# Nanobody mutations against an inositol monophosphatase family protein

The target was an inositol monophosphatase family protein from *Microvirga subterranea*.

Target sequence: MHHELYMAQRGKGAFLNGLPIRTSGLADIRSATVEAGWSTRLAHHPYVSLVENLKVAGANVRRAGSGTLGLAYVADGRIDAYCELHINSWDALAGLLIIEEAGGWTNNFLAKDGLRKGNPILACTPELAETLVAATGIAKEP

Starting nanobody, numbered sequentially like the target: DVQLQASGGGSVQAGGSLRLSCVASQNISIFDLMGWYRQVPGSQRERVALIRSVTPNYAGSVEGRFTISRDNAKNSIYLQMNNLKPEDSAVYYCRAISDGSYWGQGTQVTVSS

A model of the two together, with the target as the first chain:
Amino acid sequence: MHHELYMAQRGKGAFLNGLPIRTSGLADIRSATVEAGWSTRLAHHPYVSLVENLKVAGANVRRAGSGTLGLAYVADGRIDAYCELHINSWDALAGLLIIEEAGGWTNNFLAKDGLRKGNPILACTPELAETLVAATGIAKEP
Amino acid sequence: DVQLQASGGGSVQAGGSLRLSCVASQNISIFDLMGWYRQVPGSQRERVALIRSVTPNYAGSVEGRFTISRDNAKNSIYLQMNNLKPEDSAVYYCRAISDGSYWGQGTQVTVSS
């Protein structure tokens, strides 16, 4: 990520290189770009089902290069959602704050010992949250 | 079941102000995000303002003119709309978001030049 510094502070908003950022606001799943991350901790069948369900819902699904980057891209509106069936907290925590301060929606990642054990993640523009919860099976609360 | 009741719409001349209110039937502290959307005929509803606890997020077209606030004690959110323009004319909807989403009925805002 050349020359891209993401910053957020609770209550102060989110910024990219000092400029305020926000999630895309896109509401039509058929126009949405959704990155899906593959977890090496899980068998491949759950990942294939995740991608299939997203495509059935109408999303444009892309392979994630990195969970950390995918979350940042949701926060600045470059993509509309990021999801992964399991991610460790050290890859997710900074992105969660940045998305929250950019007006995004995330599941409650820290519930059920998410700090130590990780959890599924769904992060998106709020306008897609209901549809993506249904498509991914990743609800607000575990 | 959550009921959202929006009010405060009306007609004003350009440059005027209005304040929208949205009252929920139950405790709003359970919602991750609440906010306001607006719709002109033939278009999809678009985000105007969202607020998590205390952090607002605005559409670019209203930033600096509109202020969203949230009062958990009164189970309410508000939208203070200043320096209104004719392009702000729309039906305004209150929304509460968690897993699913709850909408109030609309309140019409009409800004004449």
């Amino acid at each position: 990520m050349h020359h891209e510094l993401y910053m957020a502070q609770r209550g102060k908003g989110a910024f990219l290189n000092g400029l305020p950022i926000r999630t895309s606001g896109l509401a039509d799943i058929r126009s949405a770009t959704v990155e899906a991350g593959w977890s090496t901790r899980l068998a491949h069948h759950p990942y294939v089902s995740l991608v299939e369900n997203l495509k059935v819902a109408g999303a444009n699904v892309r392979r994630a290069g990195s969970g950390t980057l995918g979350l940042a891209y949701v926060a600045d509106g470059r993509i509309d959602a990021y999801c992964e069936l399991h991610i460790n907290s050290w890859d997710a925590l900074a992105g969660l704050l940045i998305i929250e301060e950019a007006g995004g929606w995330t599941n409650n990642f820290l519930a059920k010992d998410g700090l130590r054990k990780g959890n599924p993640i769904l992060a998106c523009t709020p306008e897609l949250a209901e549809t993506l919860v249904a498509a991914t099976g990743i609800a607000k609360e575990p | 079941d959550v009921q959202l009741q929006a009010s405060g719409g009306g007609s004003v001349q350009a440059g005027g102000s209005l304040r929208l209110s949205c009252v929920a039937s139950q405790n709003i502290s359970i919602f991750d995000l609440m906010g306001w959307y607006r719709q002109v005929p033939g278009s999809q509803r678009e985000r105007v303002a969202l607020i998590r606890s205390v952090t607002p997020n605005y559409a670019g077209s209203v930033e600096g003119r509109f202020t969203i606030s949230r009062d958990n004690a009164k189970n309410s959110i508000y939208l203070q709309m200043n320096n209104l323009k004719p392009e702000d004319s729309a039906v305004y909807y209150c929304r509460a978001i968690s897993d699913g989403s709850y909408w109030g009925q609309g309140t019409q805002v009409t800004v004449s030049s």

All structures and binding outcomes described here were predicted by computation, and none was measured.

## CDR2 and CDR3 near target residues 100–104 and K140

The first design carried N57->E in the binder's CDR2. The asparagine had hydrogen-bonded to the backbone of target A102 and rested against target G103. The design ranked far worse than the starting nanobody, which remained the running best. No reliable binding arrangement emerged, possibly because a longer, charged side chain fitted poorly against this stretch of backbone.

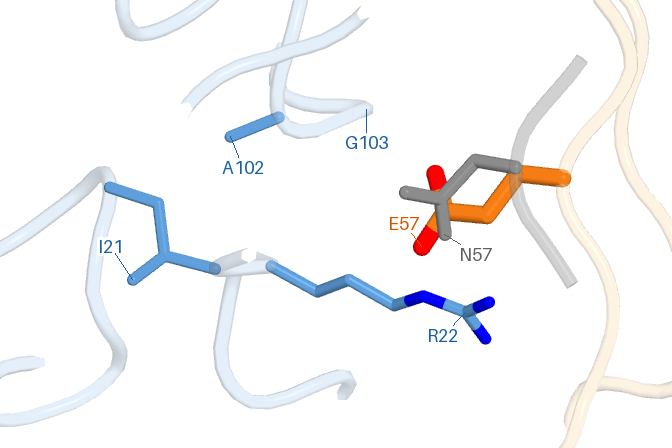
Binder N57->E near target R22, A102 and G103, with the old side chain in gray, the new one in orange and target residues in blue. The close-ups each come from a single predicted structure, whose polar contacts are dashed; some don't hold up in repeat predictions, and the text doesn't count them.

In CDR3, D99->Y replaced a binder aspartate that lay against target K140 and hydrogen-bonded to its backbone. This ranked far worse than the start, and the nanobody's placement became uncertain. A small acid probably suited the lysine's surroundings better than a bulky, neutral ring.

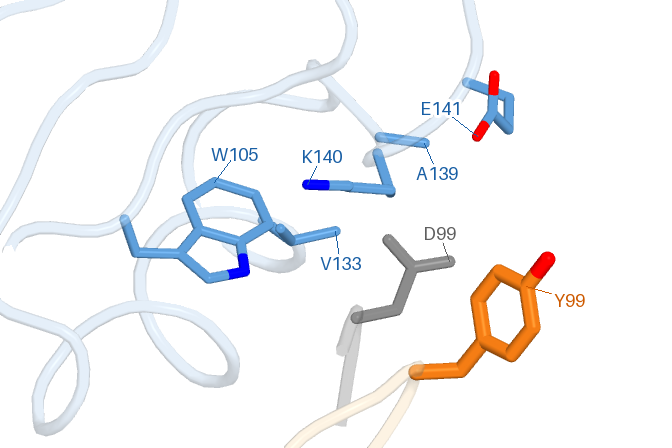
Binder D99->Y near target W105, A139 and K140.

R52->S shortened a binder CDR2 arginine that touched target E100, hydrogen-bonded to the backbone of target G104 and sat near the like charge of target K140. The result ranked far worse, with no dependable model of the complex. Losing the arginine's reach likely outweighed any relief from charge repulsion.

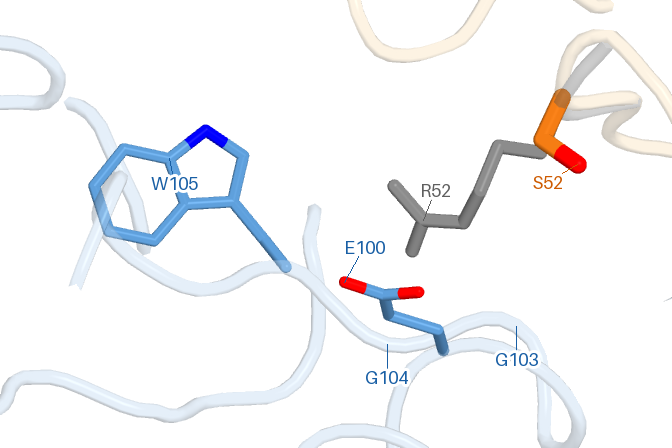
Binder R52->S laid onto the earlier design's pose, near target E100 and G104.

## CDR1 and CDR2 around target G104 and W105

Binder D32, in CDR1, leaned on target K140 and formed a salt bridge with it. The mutation D32->Y ranked far worse than the start. The tyrosine's contacts could not be established, but removal of the charge pair was a plausible cause.

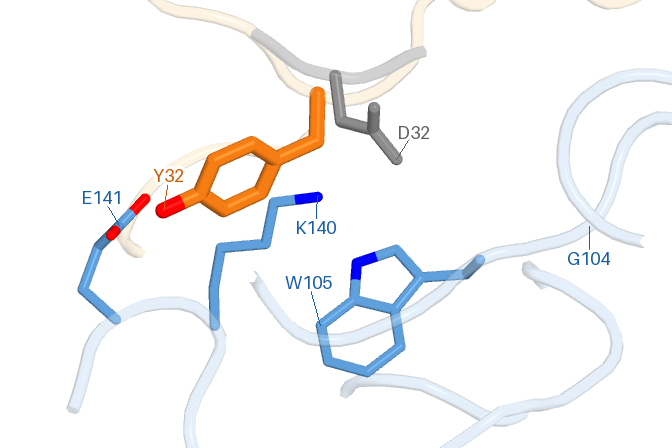
Binder D32->Y laid onto the earlier design's pose, near target W105 and K140.

Next door in the binder, L33->D put an acid where leucine had nestled against target W105 and P126. It ranked far worse and gave no trustworthy binding geometry. Those target rings offer largely nonpolar surface, which would probably not repay the cost of stripping water from a carboxylate.

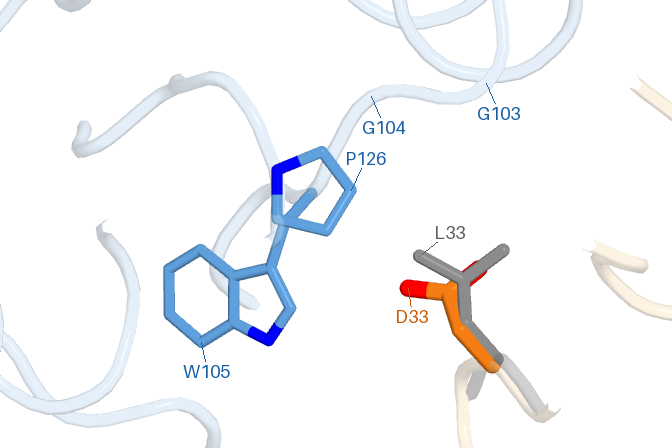
Binder L33->D laid onto the earlier design's pose, near target W105 and P126.

R52->F exchanged the binder arginine that contacted target E100 and G104 for an aromatic residue. The design ranked far worse, leaving the interface unresolved. Phenylalanine supplied bulk without positive charge or a side-chain hydrogen-bond donor, suggesting that filling the space was insufficient.

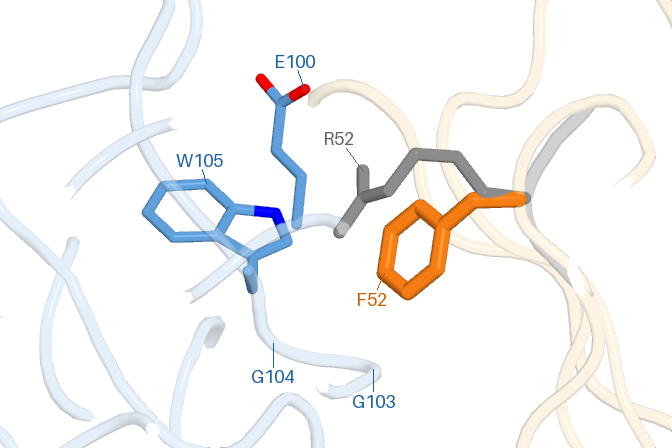
Binder R52->F laid onto the earlier design's pose, near target E100, G104 and W105.

With R52->Y, a ring bearing a hydroxyl replaced the same binder arginine beside target E100 and G104. This too ranked far worse than the start, and no convincing complex was predicted. Tyrosine can donate a hydrogen bond, but its rigid, neutral side chain presumably could not reproduce arginine's geometry or charge.

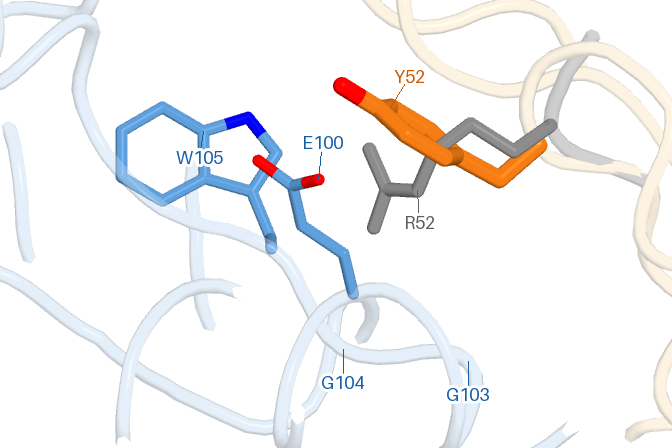
Binder R52->Y laid onto the earlier design's pose, near target E100, G104 and W105.

L33->M substituted methionine for the binder leucine that touched target W105 and P126. It ranked better and became the running best. The methionine lay against target G103 and P126, while binder D32 gained a hydrogen bond and close contact with target W105, and binder I97 met target P126. A flexible, unbranched side chain may have let its neighbors settle while preserving the nonpolar character that aspartate lacked.

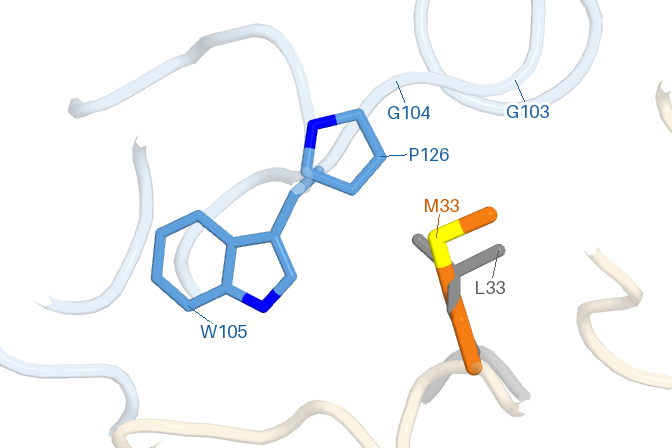
Binder L33->M near target G103, W105 and P126.

## CDR3 and CDR2 by the helices bearing target E130 and E100

On the design carrying M33, G100->I added a side chain in the binder's CDR3, where glycine had only grazed target E130. The design ranked better, so I100 was carried forward with M33. Isoleucine made fuller contact with target E130, while binder N57 lost its hydrogen bond to the backbone of target A102. The gain may have come from covering the nonpolar stem of the glutamate.

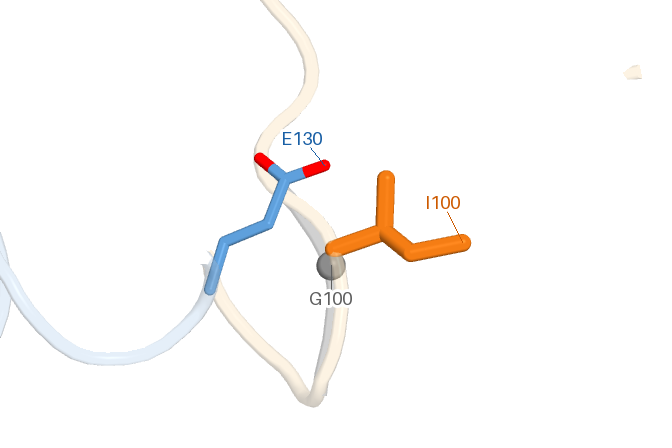
Binder G100->I beside target E130.

I97->A trimmed the binder CDR3 residue that now rested on target P126. Against the running best it ranked far worse, and the nanobody could not be placed with confidence. Alanine was probably too short to maintain the nonpolar contact with the proline ring.

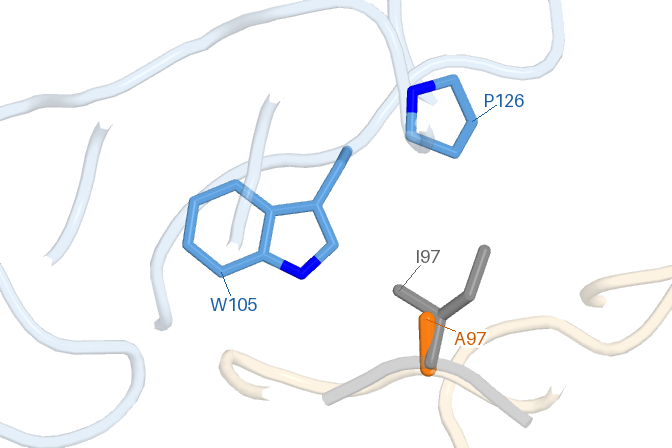
Binder I97->A near target W105 and P126.

In the running best, binder R52 lay against target E100, formed a salt bridge with it and hydrogen-bonded to the backbone of target G104. R52->Q ranked far worse, with no clear binding mode. Glutamine is flexible and polar, but shorter and uncharged. Together with serine, phenylalanine and tyrosine, it suggested that the site needed arginine's combination of length, charge and hydrogen bonding.

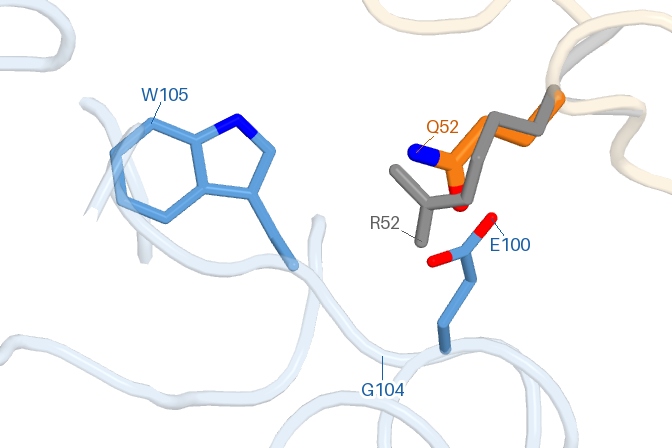
Binder R52->Q laid onto the earlier design's pose, near target E100 and G104.

S101->Y enlarged a binder CDR3 residue whose backbone hydrogen-bonded to target E130. This design ranked far worse. The tyrosine pressed against target A129 and E130 without that bond. Elsewhere, binder M33 gained contact with target G103 and binder R47 a hydrogen bond to target T125, but binder D32 no longer nestled against target W105 and K140, and binder I97 left target P126. The ring may have made room for itself by displacing more useful contacts.

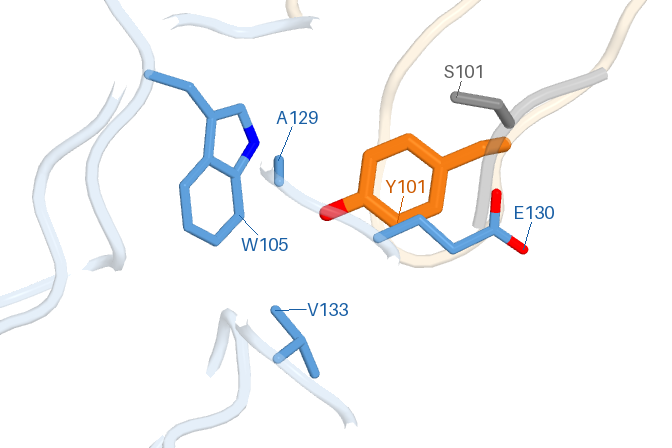
Binder S101->Y near target A129, E130 and V133.

## Along CDR2

L50->R introduced a positive charge where the binder's leucine had touched target P126. It ranked far worse than the running best, and its contacts were too uncertain to describe. A long, charged group was likely a poor partner for the nonpolar proline.

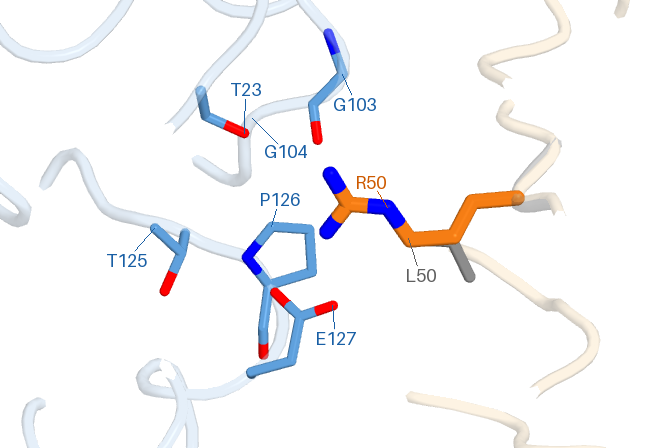
Binder L50->R laid onto the earlier design's pose, near target T125, P126 and E127.

N57->E was then made in the binder carrying M33 and I100, where the asparagine's steady contact was with target G103. The design ranked far worse and yielded no reliable complex. Because the hydrogen bond to target A102 was already absent, glutamate's size or charge seemed a better explanation for both results than loss of that bond.

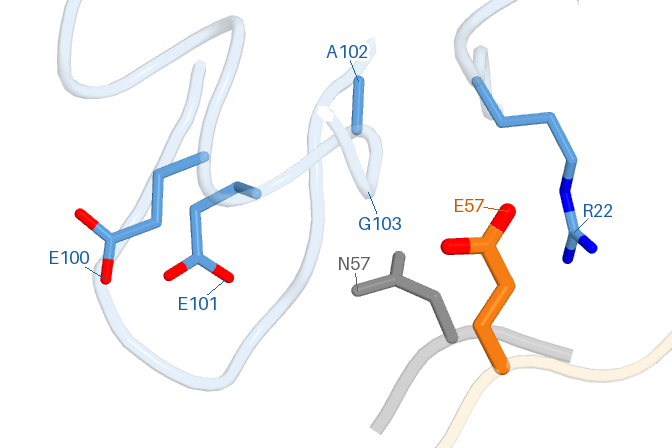
Binder N57->E near target E101, A102 and G103.

P56->K changed a binder proline that had no consistent contact with the target. The mutation ranked better and joined M33 and I100 in the running best. The lysine had no lasting target partner either. Binder M33 gained contact with target G103, and binder R47 and T55 gained hydrogen bonds to target T125 and E101, respectively, while binder L50 lost touch with target P126. Direct contacts did not explain the gain, though releasing proline's backbone constraint may have let the loop adjust.

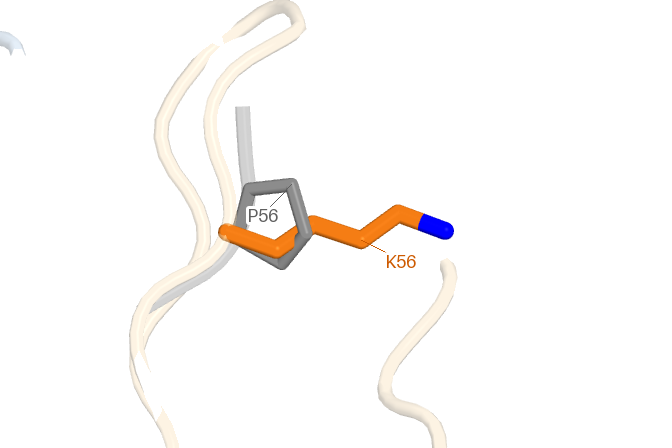
Binder P56->K, with no target residue close enough to be drawn.

V54->I lengthened a binder side chain that only brushed target R10 and G11. It ranked about the same as the running best and was not kept. Isoleucine settled against target G11, but this extra loop contact apparently added little.

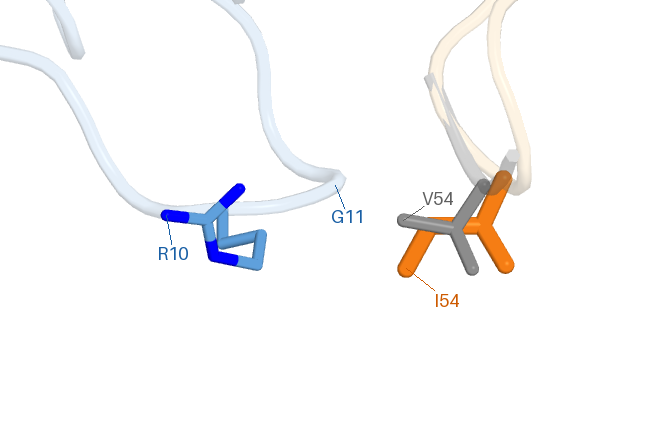
Binder V54->I near target R10 and G11.

## CDR3 beside target W105

S98->D placed an acid where the binder's serine made only glancing contact with target W105 and A129. The design ranked worse, leaving the running best unchanged. The aspartate touched target K140 and used its own backbone to hydrogen-bond to target W105, and binder R52 gained a bond to the backbone of target E100. However, binder D32 lost both its hydrogen bond and its close contact with target W105. The new acid may have competed with binder D32 for the same patch.

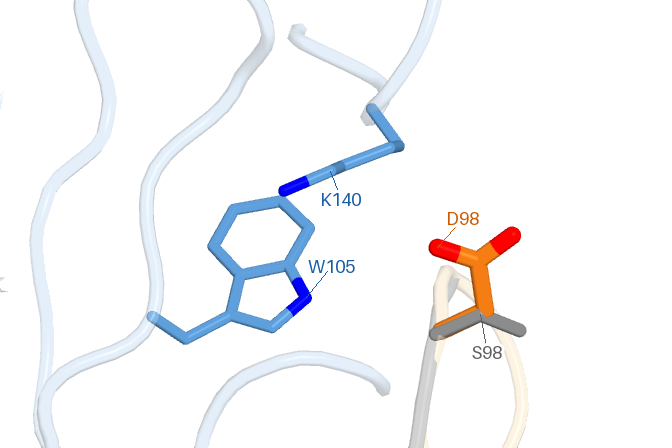
Binder S98->D near target W105 and K140.

## The whole interface

The best design overall carried L33->M, G100->I and P56->K. It ranked far better than the starting nanobody, and its interface was predicted with confidence.

Final sequence: DVQLQASGGGSVQAGGSLRLSCVASQNISIFDMMGWYRQVPGSQRERVALIRSVTKNYAGSVEGRFTISRDNAKNSIYLQMNNLKPEDSAVYYCRAISDISYWGQGTQVTVSS

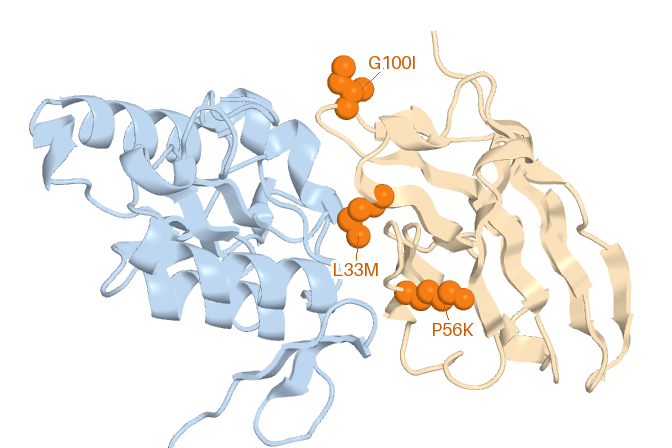
The whole final complex, with the target in pale blue, the binder in pale orange and the mutated binder side chains M33, K56 and I100 as orange spheres.

The predictions favored nonpolar binder side chains around target P126, specifically a flexible methionine at 33 and isoleucine at 97. Around these, they favored a small acid at binder 32 for target W105 and K140, and another at binder 99 beside that lysine. In CDR2 they favored arginine at binder 52 for target E100 and G104, and a short, neutral amide at binder 57, which finally hydrogen-bonded to the backbone of target E101 and G103. Isoleucine at binder 100 and lysine at 56 also helped, although neither held a steady target contact in the final model.

Other contacts were present but never tested by mutation. In the binder framework, Y37 and R47 engaged target E127, R47 also bonded to target T23 and T125, and binder E63 paired with target R22. Binder T55 bonded to target E101, and the backbone of binder Y58 to target R22.

On the binder, the predictions disfavored acids at 33, 57 and 98, arginine at 50, tyrosine at 32, 99 and 101, shortening of I97 and every tested replacement of R52. They favored added contact only where the existing network around target W105, P126 and K140 stayed largely intact.